# Editing an antibody Fv against a RelE family toxin

The target is a type II toxin-antitoxin system RelE family toxin from Desulfovibrionaceae.

Target (residues cited without a chain label): MVRIEILKKAHRQLGKLPAAESDAIDDAIDALPSWPNCRNVKKLTDRAGYRLRAGAYRVFFQVEDGKVVITEVKKRNERTY

Starting Fv (VH and VL, each numbered sequentially): VH: QVQLQQSGTELMRPGASVKISCKAFGYNFTNSFMNWMKQRPGQGLDWIGYIIPRLGLPTNNRKFKGKATLTVDRSSSTAYMELSSLTSEDSAVYYCARRLLGERYFRYWGQGTLVTVSA VL: DIVLTQSPTYLAVSLGQRATISCRASESDSEYLIRRLHWYQQKPGQPPKLLIYRASELASGIPARFSGSGSRTDFTLTINPVETDDVATYYCQQNVFGQVTFGSGTKLEIK

Predicted structure:
Amino acid sequence: MVRIEILKKAHRQLGKLPAAESDAIDDAIDALPSWPNCRNVKKLTDRAGYRLRAGAYRVFFQVEDGKVVITEVKKRNERTY
Amino acid sequence: QVQLQQSGTELMRPGASVKISCKAFGYNFTNSFMNWMKQRPGQGLDWIGYIIPRLGLPTNNRKFKGKATLTVDRSSSTAYMELSSLTSEDSAVYYCARRLLGERYFRYWGQGTLVTVSA
Amino acid sequence: DIVLTQSPTYLAVSLGQRATISCRASESDSEYLIRRLHWYQQKPGQPPKLLIYRASELASGIPARFSGSGSRTDFTLTINPVETDDVATYYCQQNVFGQVTFGSGTKLEIK
């Protein structure tokens, strides 16, 4: 099973969210130990790492030797390009 | 109306294995996390792990790796925990508890299953 | 891993008085614990019963004489006034990133 680590920036971004949204993102992160059999994940094309979609939010992460490192949590833009 | 019904008391000998069940009623089994806890007599609660029923994939507390195996049968809405290589330290009450998506706490618990391991 | 240390281990309180139970989390991701710290009541032969969730939210069906508060790593369950039905063991619990930890427990008795 994959360990989960959260960088300080992502931790801070999660702390600013309403409780219900933060809890939903935590649920999505809790499913990442099923890597690579995760849903709602895409590999980033313009930089290293991956993106997990959690409702209105994107969770950016990298996979390193037996762990998932959460680097950022950002709200999706209303515009797609 | 949500209810978790666990299997009955198990009287076991050292070295054996036991599989206990937790049957879910009154909610969508696949939209939650099923957790398991251990409580030895007169002591606190130890978290064993959870399983994601939709995926059939468990996450165990490192303390219980190799001791507890978590599975589900989605068609019967039942979660299972198998304890292997039983010792007297495995004598405890075992609880299943549902965690709903969006909730980080346990509102619904099974009634508990007593496992007694004696020579 | 987050360790939850409860104090006191045993608490004796007169009927009608205030009981205060503390739960201290080890230093880690402290700002999230407010939303992920919960309290349970357990009576002998029964599973734990949810009292307070997200540090301060009263669970459905729980009397208003139960309340929770806390910040960073220090959390408090308050029972005011204490009634005979409150004789039980109380646990704090956290769930951060799928890791679940319970406090050591506090037994409440009436004096």

All structures and outcomes here are computed predictions, untested by experiment.

## Round 1: VH p.Phe33Pro, p.Arg104Ala; VL p.Arg36Phe

Q: VH Phe33 rests against Asp30. VH Arg104 (CDR-H3) salt-bridges Asp27 and Asp30, while VL Arg36 (CDR-L1) engages Ser22 and Asp26. What does replacing them do?

A: The variant ranks far worse, with no reliable pose. Removing two positive charges facing an acidic helix is the likely cause.

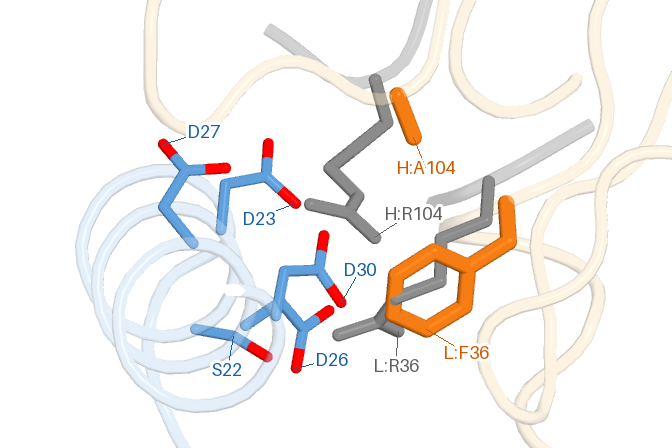
VH p.Arg104Ala and VL p.Arg36Phe overlaid on the earlier pose near Asp26, Asp27 and Asp30, with old side chains gray, new ones orange and target residues blue. Here and below, any dashes link polar atoms that lie close in one sampled model; the text goes by what most predictions agree on, which may be fewer bonds.

## Round 2: VH p.Thr59Tyr, p.Arg99Thr, p.Arg104Leu

Q: VH Thr59 (CDR-H2) touches Met1, and both CDR-H3 arginines pair with Asp27 and Asp30. How do neutral replacements fare?

A: They underperform badly in silico, leaving the placement uncertain. Threonine and leucine cannot form those salt bridges, which probably matters.

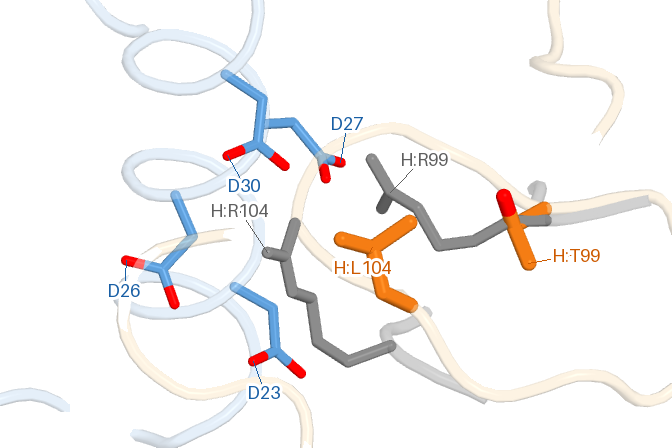
VH p.Arg104Leu and p.Arg99Thr overlaid on the earlier pose near Asp27 and Asp30.

## Round 3: VH p.Pro58Asp, p.Gly102Arg

Q: VH Pro58 has no steady partner, and VH Gly102 hydrogen-bonds to Asp27 through its backbone. What follows?

A: The design ranks worse and has no dependable pose. Arginine may crowd the helix despite its complementary charge.

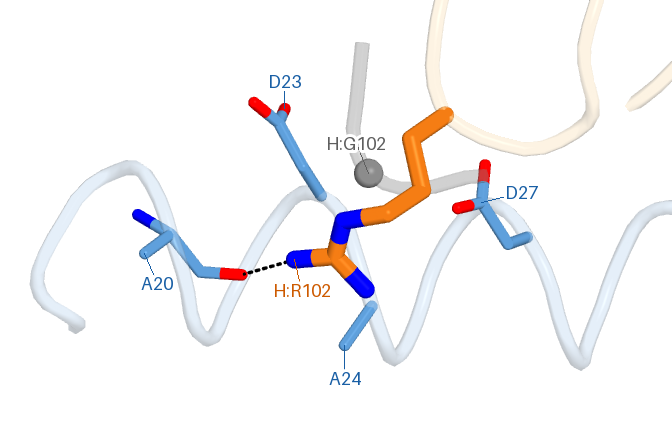
VH p.Gly102Arg near Asp23 and Asp27.

## Round 4: VH p.Leu55Ile, p.Arg104Lys; VL p.Tyr32Phe

Q: VH Leu55 grazes Ser34, VH Arg104 pairs with two aspartates, and VL Tyr32 lies against His11 and Leu14. What do conservative edits do?

A: The modelled interaction gets weaker, and the pose is uncertain. Lysine may not span two carboxylates as arginine's broad tip can.

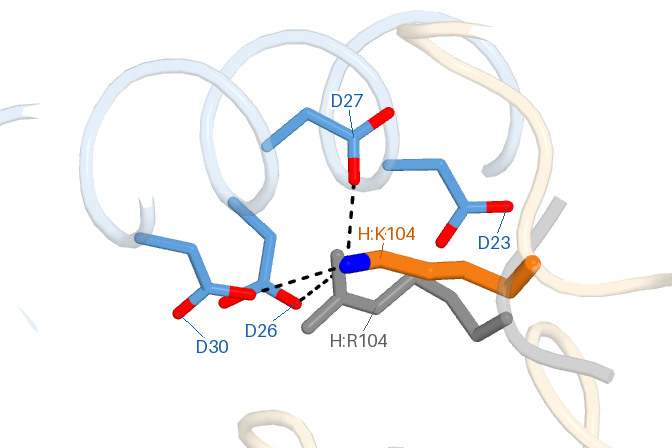
VH p.Arg104Lys near Asp27 and Asp30.

## Round 5: VL p.Asp29Leu, p.Arg35Gly, p.Phe97Trp

Q: VL Asp29 hydrogen-bonds to His11, VL Arg35 to the backbone of Leu14 and Gly15, and VL Phe97 (CDR-L3) touches Ile6. What changes?

A: The ranking holds about level, so the working design stays. The hydrogen bonds disappear, perhaps offset by tryptophan covering Ile6, His11 and Leu14.

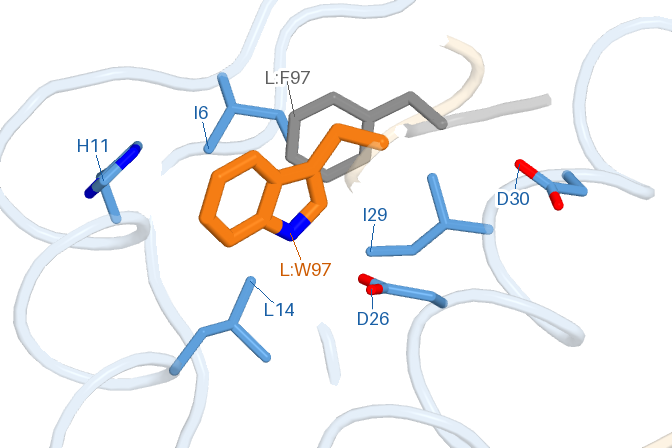
VL p.Phe97Trp near Ile6, His11 and Leu14.

## Round 6: VH p.Leu101Asn; VL p.Phe97Ala, p.Gly98Ala

Q: VH Leu101 brushes Asp27, VL Phe97 meets Ile6, and the VL Gly98 backbone bonds to Asp30. How does this trio fare?

A: It ranks far better and becomes the working design. VL Ala97 touches Ile4 and Ile6, while VL Ala98 keeps the backbone bond and packs against Asp30 and Pro33. VH Asn101 still only brushes Asp27. Small methyl groups may let CDR-L3 sit closer, though no edit is tested alone.

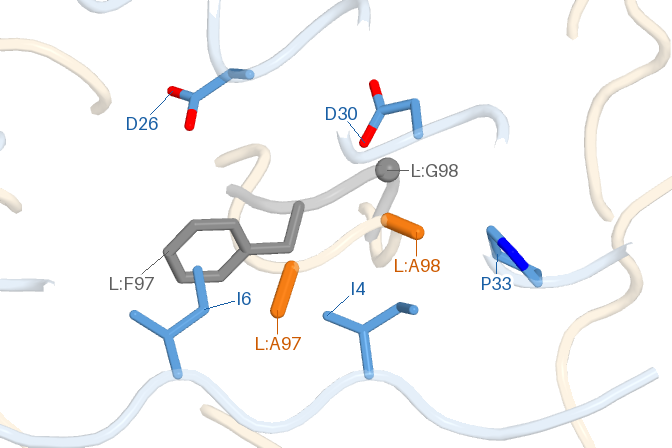
VL p.Phe97Ala and p.Gly98Ala near Ile4, Ile6, Asp30 and Pro33.

## Round 7: VH p.Leu55Asp; VL p.Arg35Tyr, p.Arg36Lys

Q: VH Leu55 now grazes Arg39. VL Arg35 hydrogen-bonds to Leu14, Leu17 and Ser22, and VL Arg36 engages Ser22, Asp23 and Asp26. What happens?

A: The modelled interaction gets stronger, and all three edits carry forward. VL Tyr35 has no steady contact, but VL Lys36 keeps all three partners. VH Asp55 gains a salt bridge to Arg39, a plausible source of the improvement.

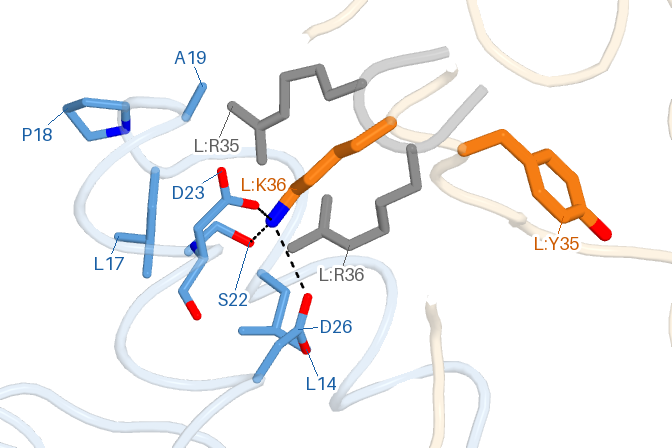
VL p.Arg36Lys and p.Arg35Tyr near Ser22, Asp23 and Asp26.

## Round 8: VH p.Thr59Ile, p.Arg104His; VL p.Lys36Tyr

Q: VH Thr59 now touches Pro33, while VH Arg104 and VL Lys36 pair with four aspartates between them. How does the variant compare?

A: It ranks far worse, without a trustworthy pose. Mostly uncharged rings probably cannot replace the salt bridges.

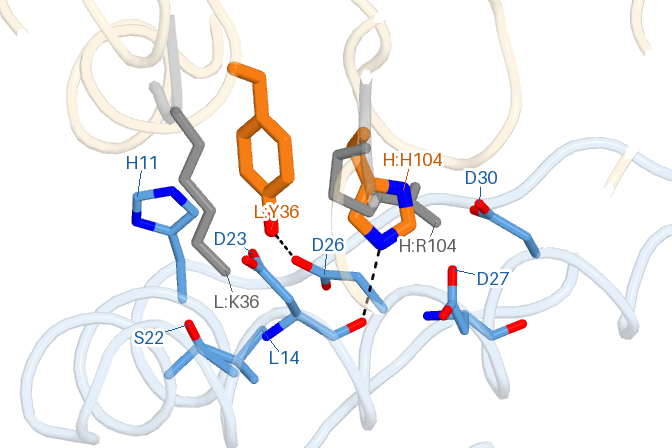
VH p.Arg104His and VL p.Lys36Tyr near Asp23, Asp26, Asp27 and Asp30.

## Round 9: VL p.Lys36His, p.Arg54Ile, p.Ala97Phe

Q: VL Lys36 and VL Arg54 (CDR-L2) share Asp23, and VL Ala97 contacts Ile4 and Ile6. What results?

A: The design underperforms heavily in silico and cannot be placed reliably. Lost charge is the likelier culprit, since the starting design accommodates VL Phe97.

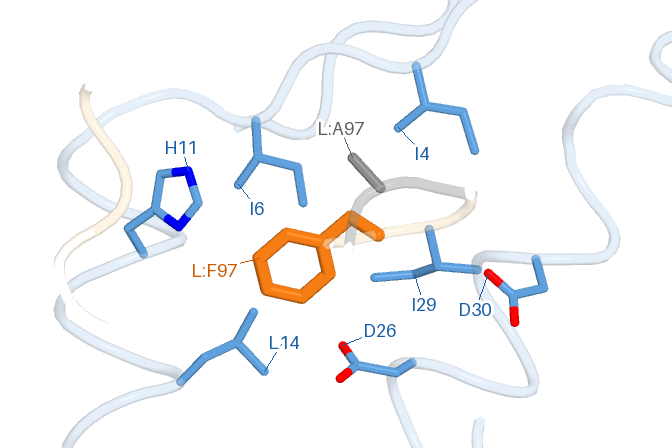
VL p.Ala97Phe near Ile4 and Ile6.

## Round 10: VH p.Phe33Tyr, p.Arg99Lys

Q: VH Phe33 (CDR-H1) leans on Asp30, and VH Arg99 pairs with Asp27 and Asp30. How do close relatives perform?

A: The pair outperforms the working design in silico and is adopted. Tyrosine still packs against Asp30, and lysine pairs only with Asp27. These contacts do not explain the gain.

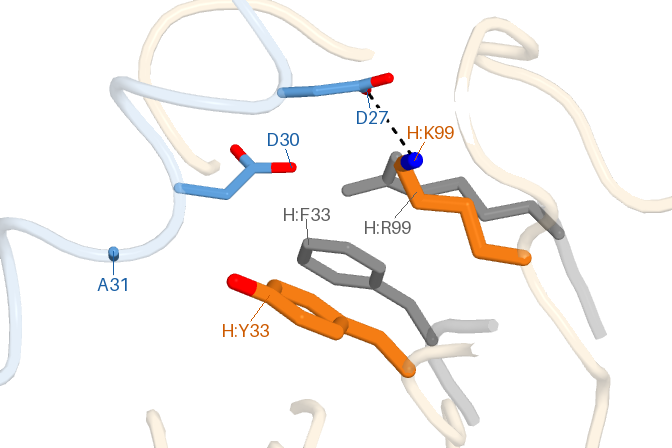
VH p.Phe33Tyr and p.Arg99Lys near Asp27 and Asp30.

## Round 11: VH p.Gly102Asn, p.Phe106Leu; VL p.Tyr35Glu

Q: VH Gly102 bonds to Asp27, VH Phe106 has no steady target contact, and VL Tyr35 now touches Ala19. What is the effect?

A: The modelled interaction gets much weaker. The backbone bond and the Ala19 contact vanish. Glutamate may suit the acidic surroundings poorly, and leucine may disturb the loop's support.

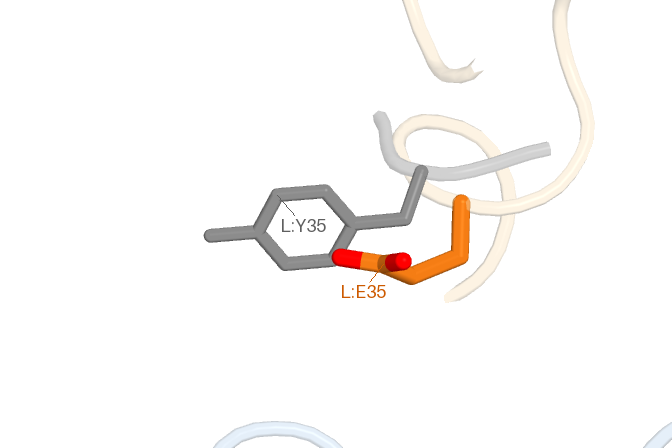
VL p.Tyr35Glu with the old binder overlaid on the new pose and no target residue close enough to draw.

## Round 12: VH p.Asp55Asn; VL p.Glu31Trp, p.Tyr32Phe

Q: VH Asp55 pairs with Arg39, VL Glu31 skims His11 and Arg12, and VL Tyr32 contacts His11 and Leu14. Does the ranking move?

A: It is essentially unchanged, and the edits are dropped. Tryptophan packs against His11 and Arg12, possibly compensating for the lost Arg39 and Leu14 contacts.

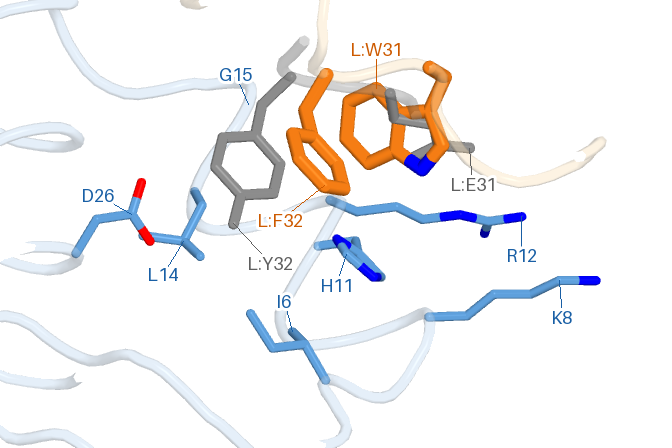
VL p.Tyr32Phe and p.Glu31Trp near His11, Arg12 and Leu14.

## Round 13: VH p.Asp55Gln, p.Pro58Tyr; VL p.Glu31Tyr

Q: VH Asp55 pairs with Arg39, VH Pro58 skims Ser34, and VL Glu31 brushes His11 and Arg12. What happens here?

A: The variant ranks worse. Glutamine forms no salt bridge, and VH Tyr58 finds no partner. VL Tyr31 packs only against Arg12, perhaps too little compensation.

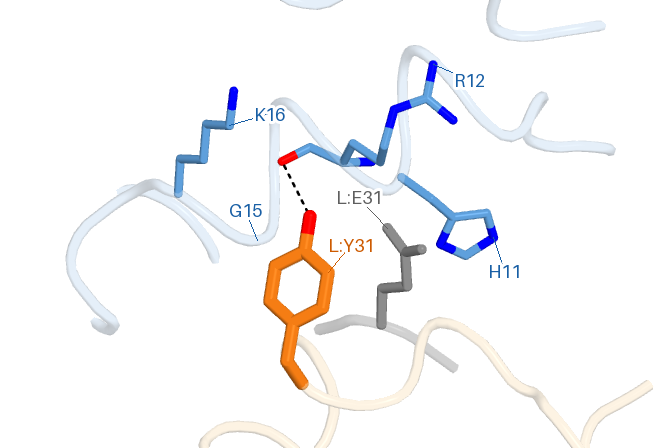
VL p.Glu31Tyr near His11 and Arg12.

## Round 14: VH p.Gly102Asn, p.Glu103Arg

Q: VH Gly102 bonds to Asp27, which VH Glu103 only grazes. What does editing these neighbours do?

A: It ranks far worse, with no settled pose. Added positive charge does not guarantee a gain, and the edits may reshape CDR-H3.

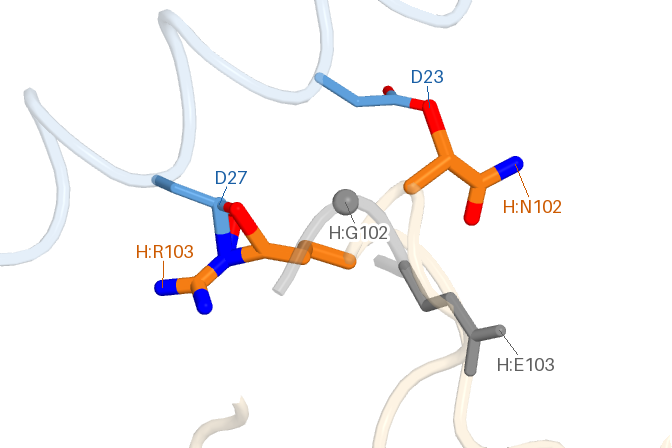
VH p.Gly102Asn and p.Glu103Arg near Asp23 and Asp27.

## Round 15: VH p.Pro53Val, p.Gly102Asn

Q: VH Pro53 has no steady partner, while VH Gly102 bonds to Asp27. How does this pairing fare?

A: It performs about equally in silico and is not kept. Asparagine retains the backbone bond and touches Ala24, so it seems tolerable here. VH Tyr33 gains hydrogen bonds to Asp27 and Asp30, while VH Leu57 loses Asn37.

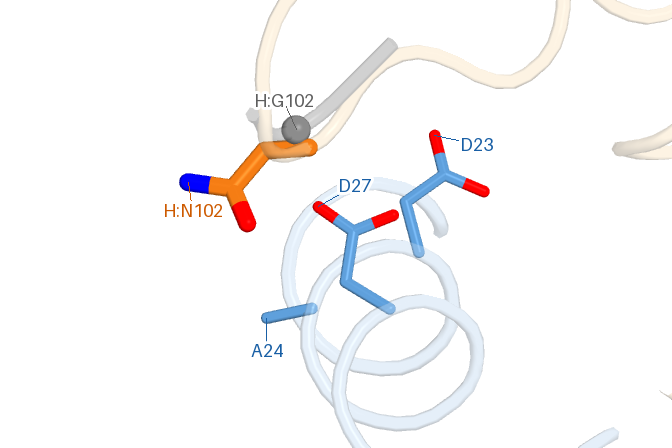
VH p.Gly102Asn near Asp23, Ala24 and Asp27.

## Round 16: VH p.Gly56Asp, p.Gly102Asn

Q: VH Gly56 makes no steady target contact, unlike VH Gly102 at Asp27. What does replacing both do?

A: The modelled interaction gets far weaker. Asparagine makes the same contacts as in round 15, casting suspicion on the partnerless VH Asp56. CDR-H2 may need glycine's flexibility there.

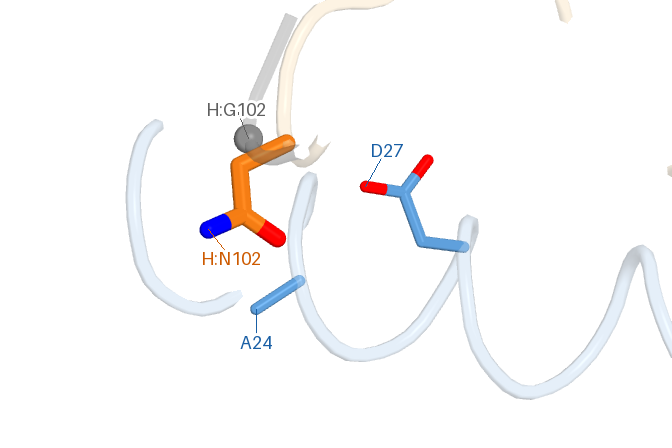
VH p.Gly102Asn near Ala24 and Asp27.

## Round 17: VH p.Arg104Glu; VL p.Glu31Asn

Q: VH Arg104 pairs with Asp27 and Asp30, and VL Glu31 skims His11 and Arg12. What follows the charge changes?

A: The design ranks far worse, its pose uncertain. The aspartates probably repel the new glutamate.

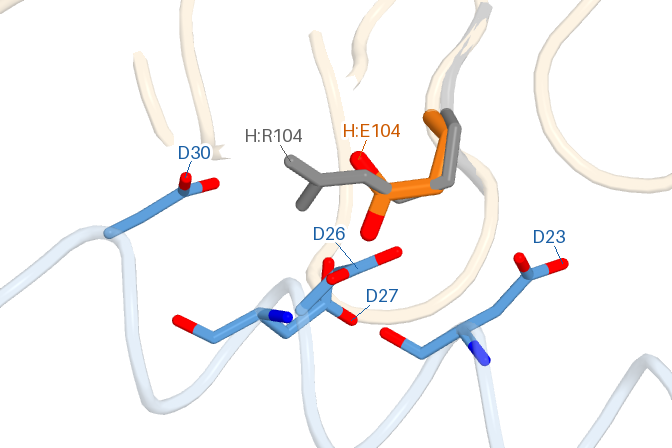
VH p.Arg104Glu overlaid on the earlier pose near Asp27 and Asp30.

## Round 18: VH p.Gly102Asn; VL p.Tyr35Arg, p.Ala97Val

Q: VH Gly102 bonds to Asp27, VL Tyr35 touches Ala19, and VL Ala97 meets Ile4 and Ile6. How does this set compare?

A: It underperforms in silico. Asparagine adds Ala24, arginine bonds to the Leu17 backbone, and valine adds Asp26 and Ile29. However, VL Ala98 loses Pro33 and VH Leu57 loses Asn37, suggesting a less favorable seating.

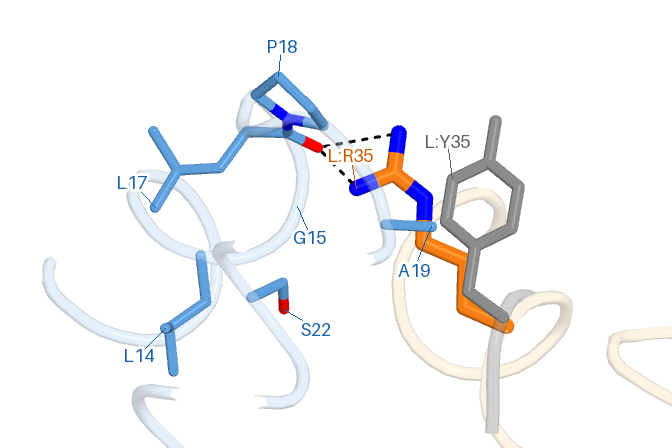
VL p.Tyr35Arg near Leu17 and Ala19.

## The resulting design

The best design comes from round 10, includes the edits of rounds 6 and 7, and ranks far better than the start.

Final sequence: VH: QVQLQQSGTELMRPGASVKISCKAFGYNFTNSYMNWMKQRPGQGLDWIGYIIPRDGLPTNNRKFKGKATLTVDRSSSTAYMELSSLTSEDSAVYYCARKLNGERYFRYWGQGTLVTVSA VL: DIVLTQSPTYLAVSLGQRATISCRASESDSEYLIYKLHWYQQKPGQPPKLLIYRASELASGIPARFSGSGSRTDFTLTINPVETDDVATYYCQQNVAAQVTFGSGTKLEIK

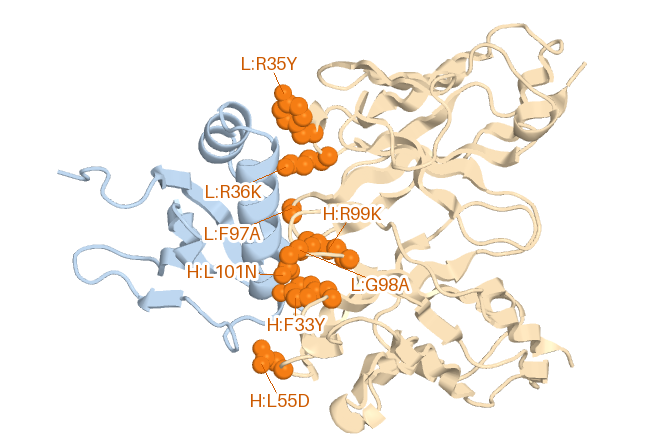
The final complex, with the target pale blue, the binder pale orange and side chains that differ from the start as orange spheres.

## What the target wants

The predictions favor positive side chains facing the helix that carries Asp23, Asp26, Asp27 and Asp30: arginine at VH 104 and VL 54, and lysine or arginine at VH 99 and VL 36.

Around this core, they favor alanines at VL 97 and 98 against Ile4, Ile6 and Pro33, aromatics at VH 33 and VL 32, and aspartate at VH 55 opposite Arg39. Because edits come in groups, each preference is an inference.

The predictions argue against replacing VH Arg104, even with lysine, removing the charge at VL 36, or crowding VH 102 with arginine. Acidic residues at VH 56 or VL 35 also look unfavorable, and extra contacts alone do not ensure stronger predicted binding.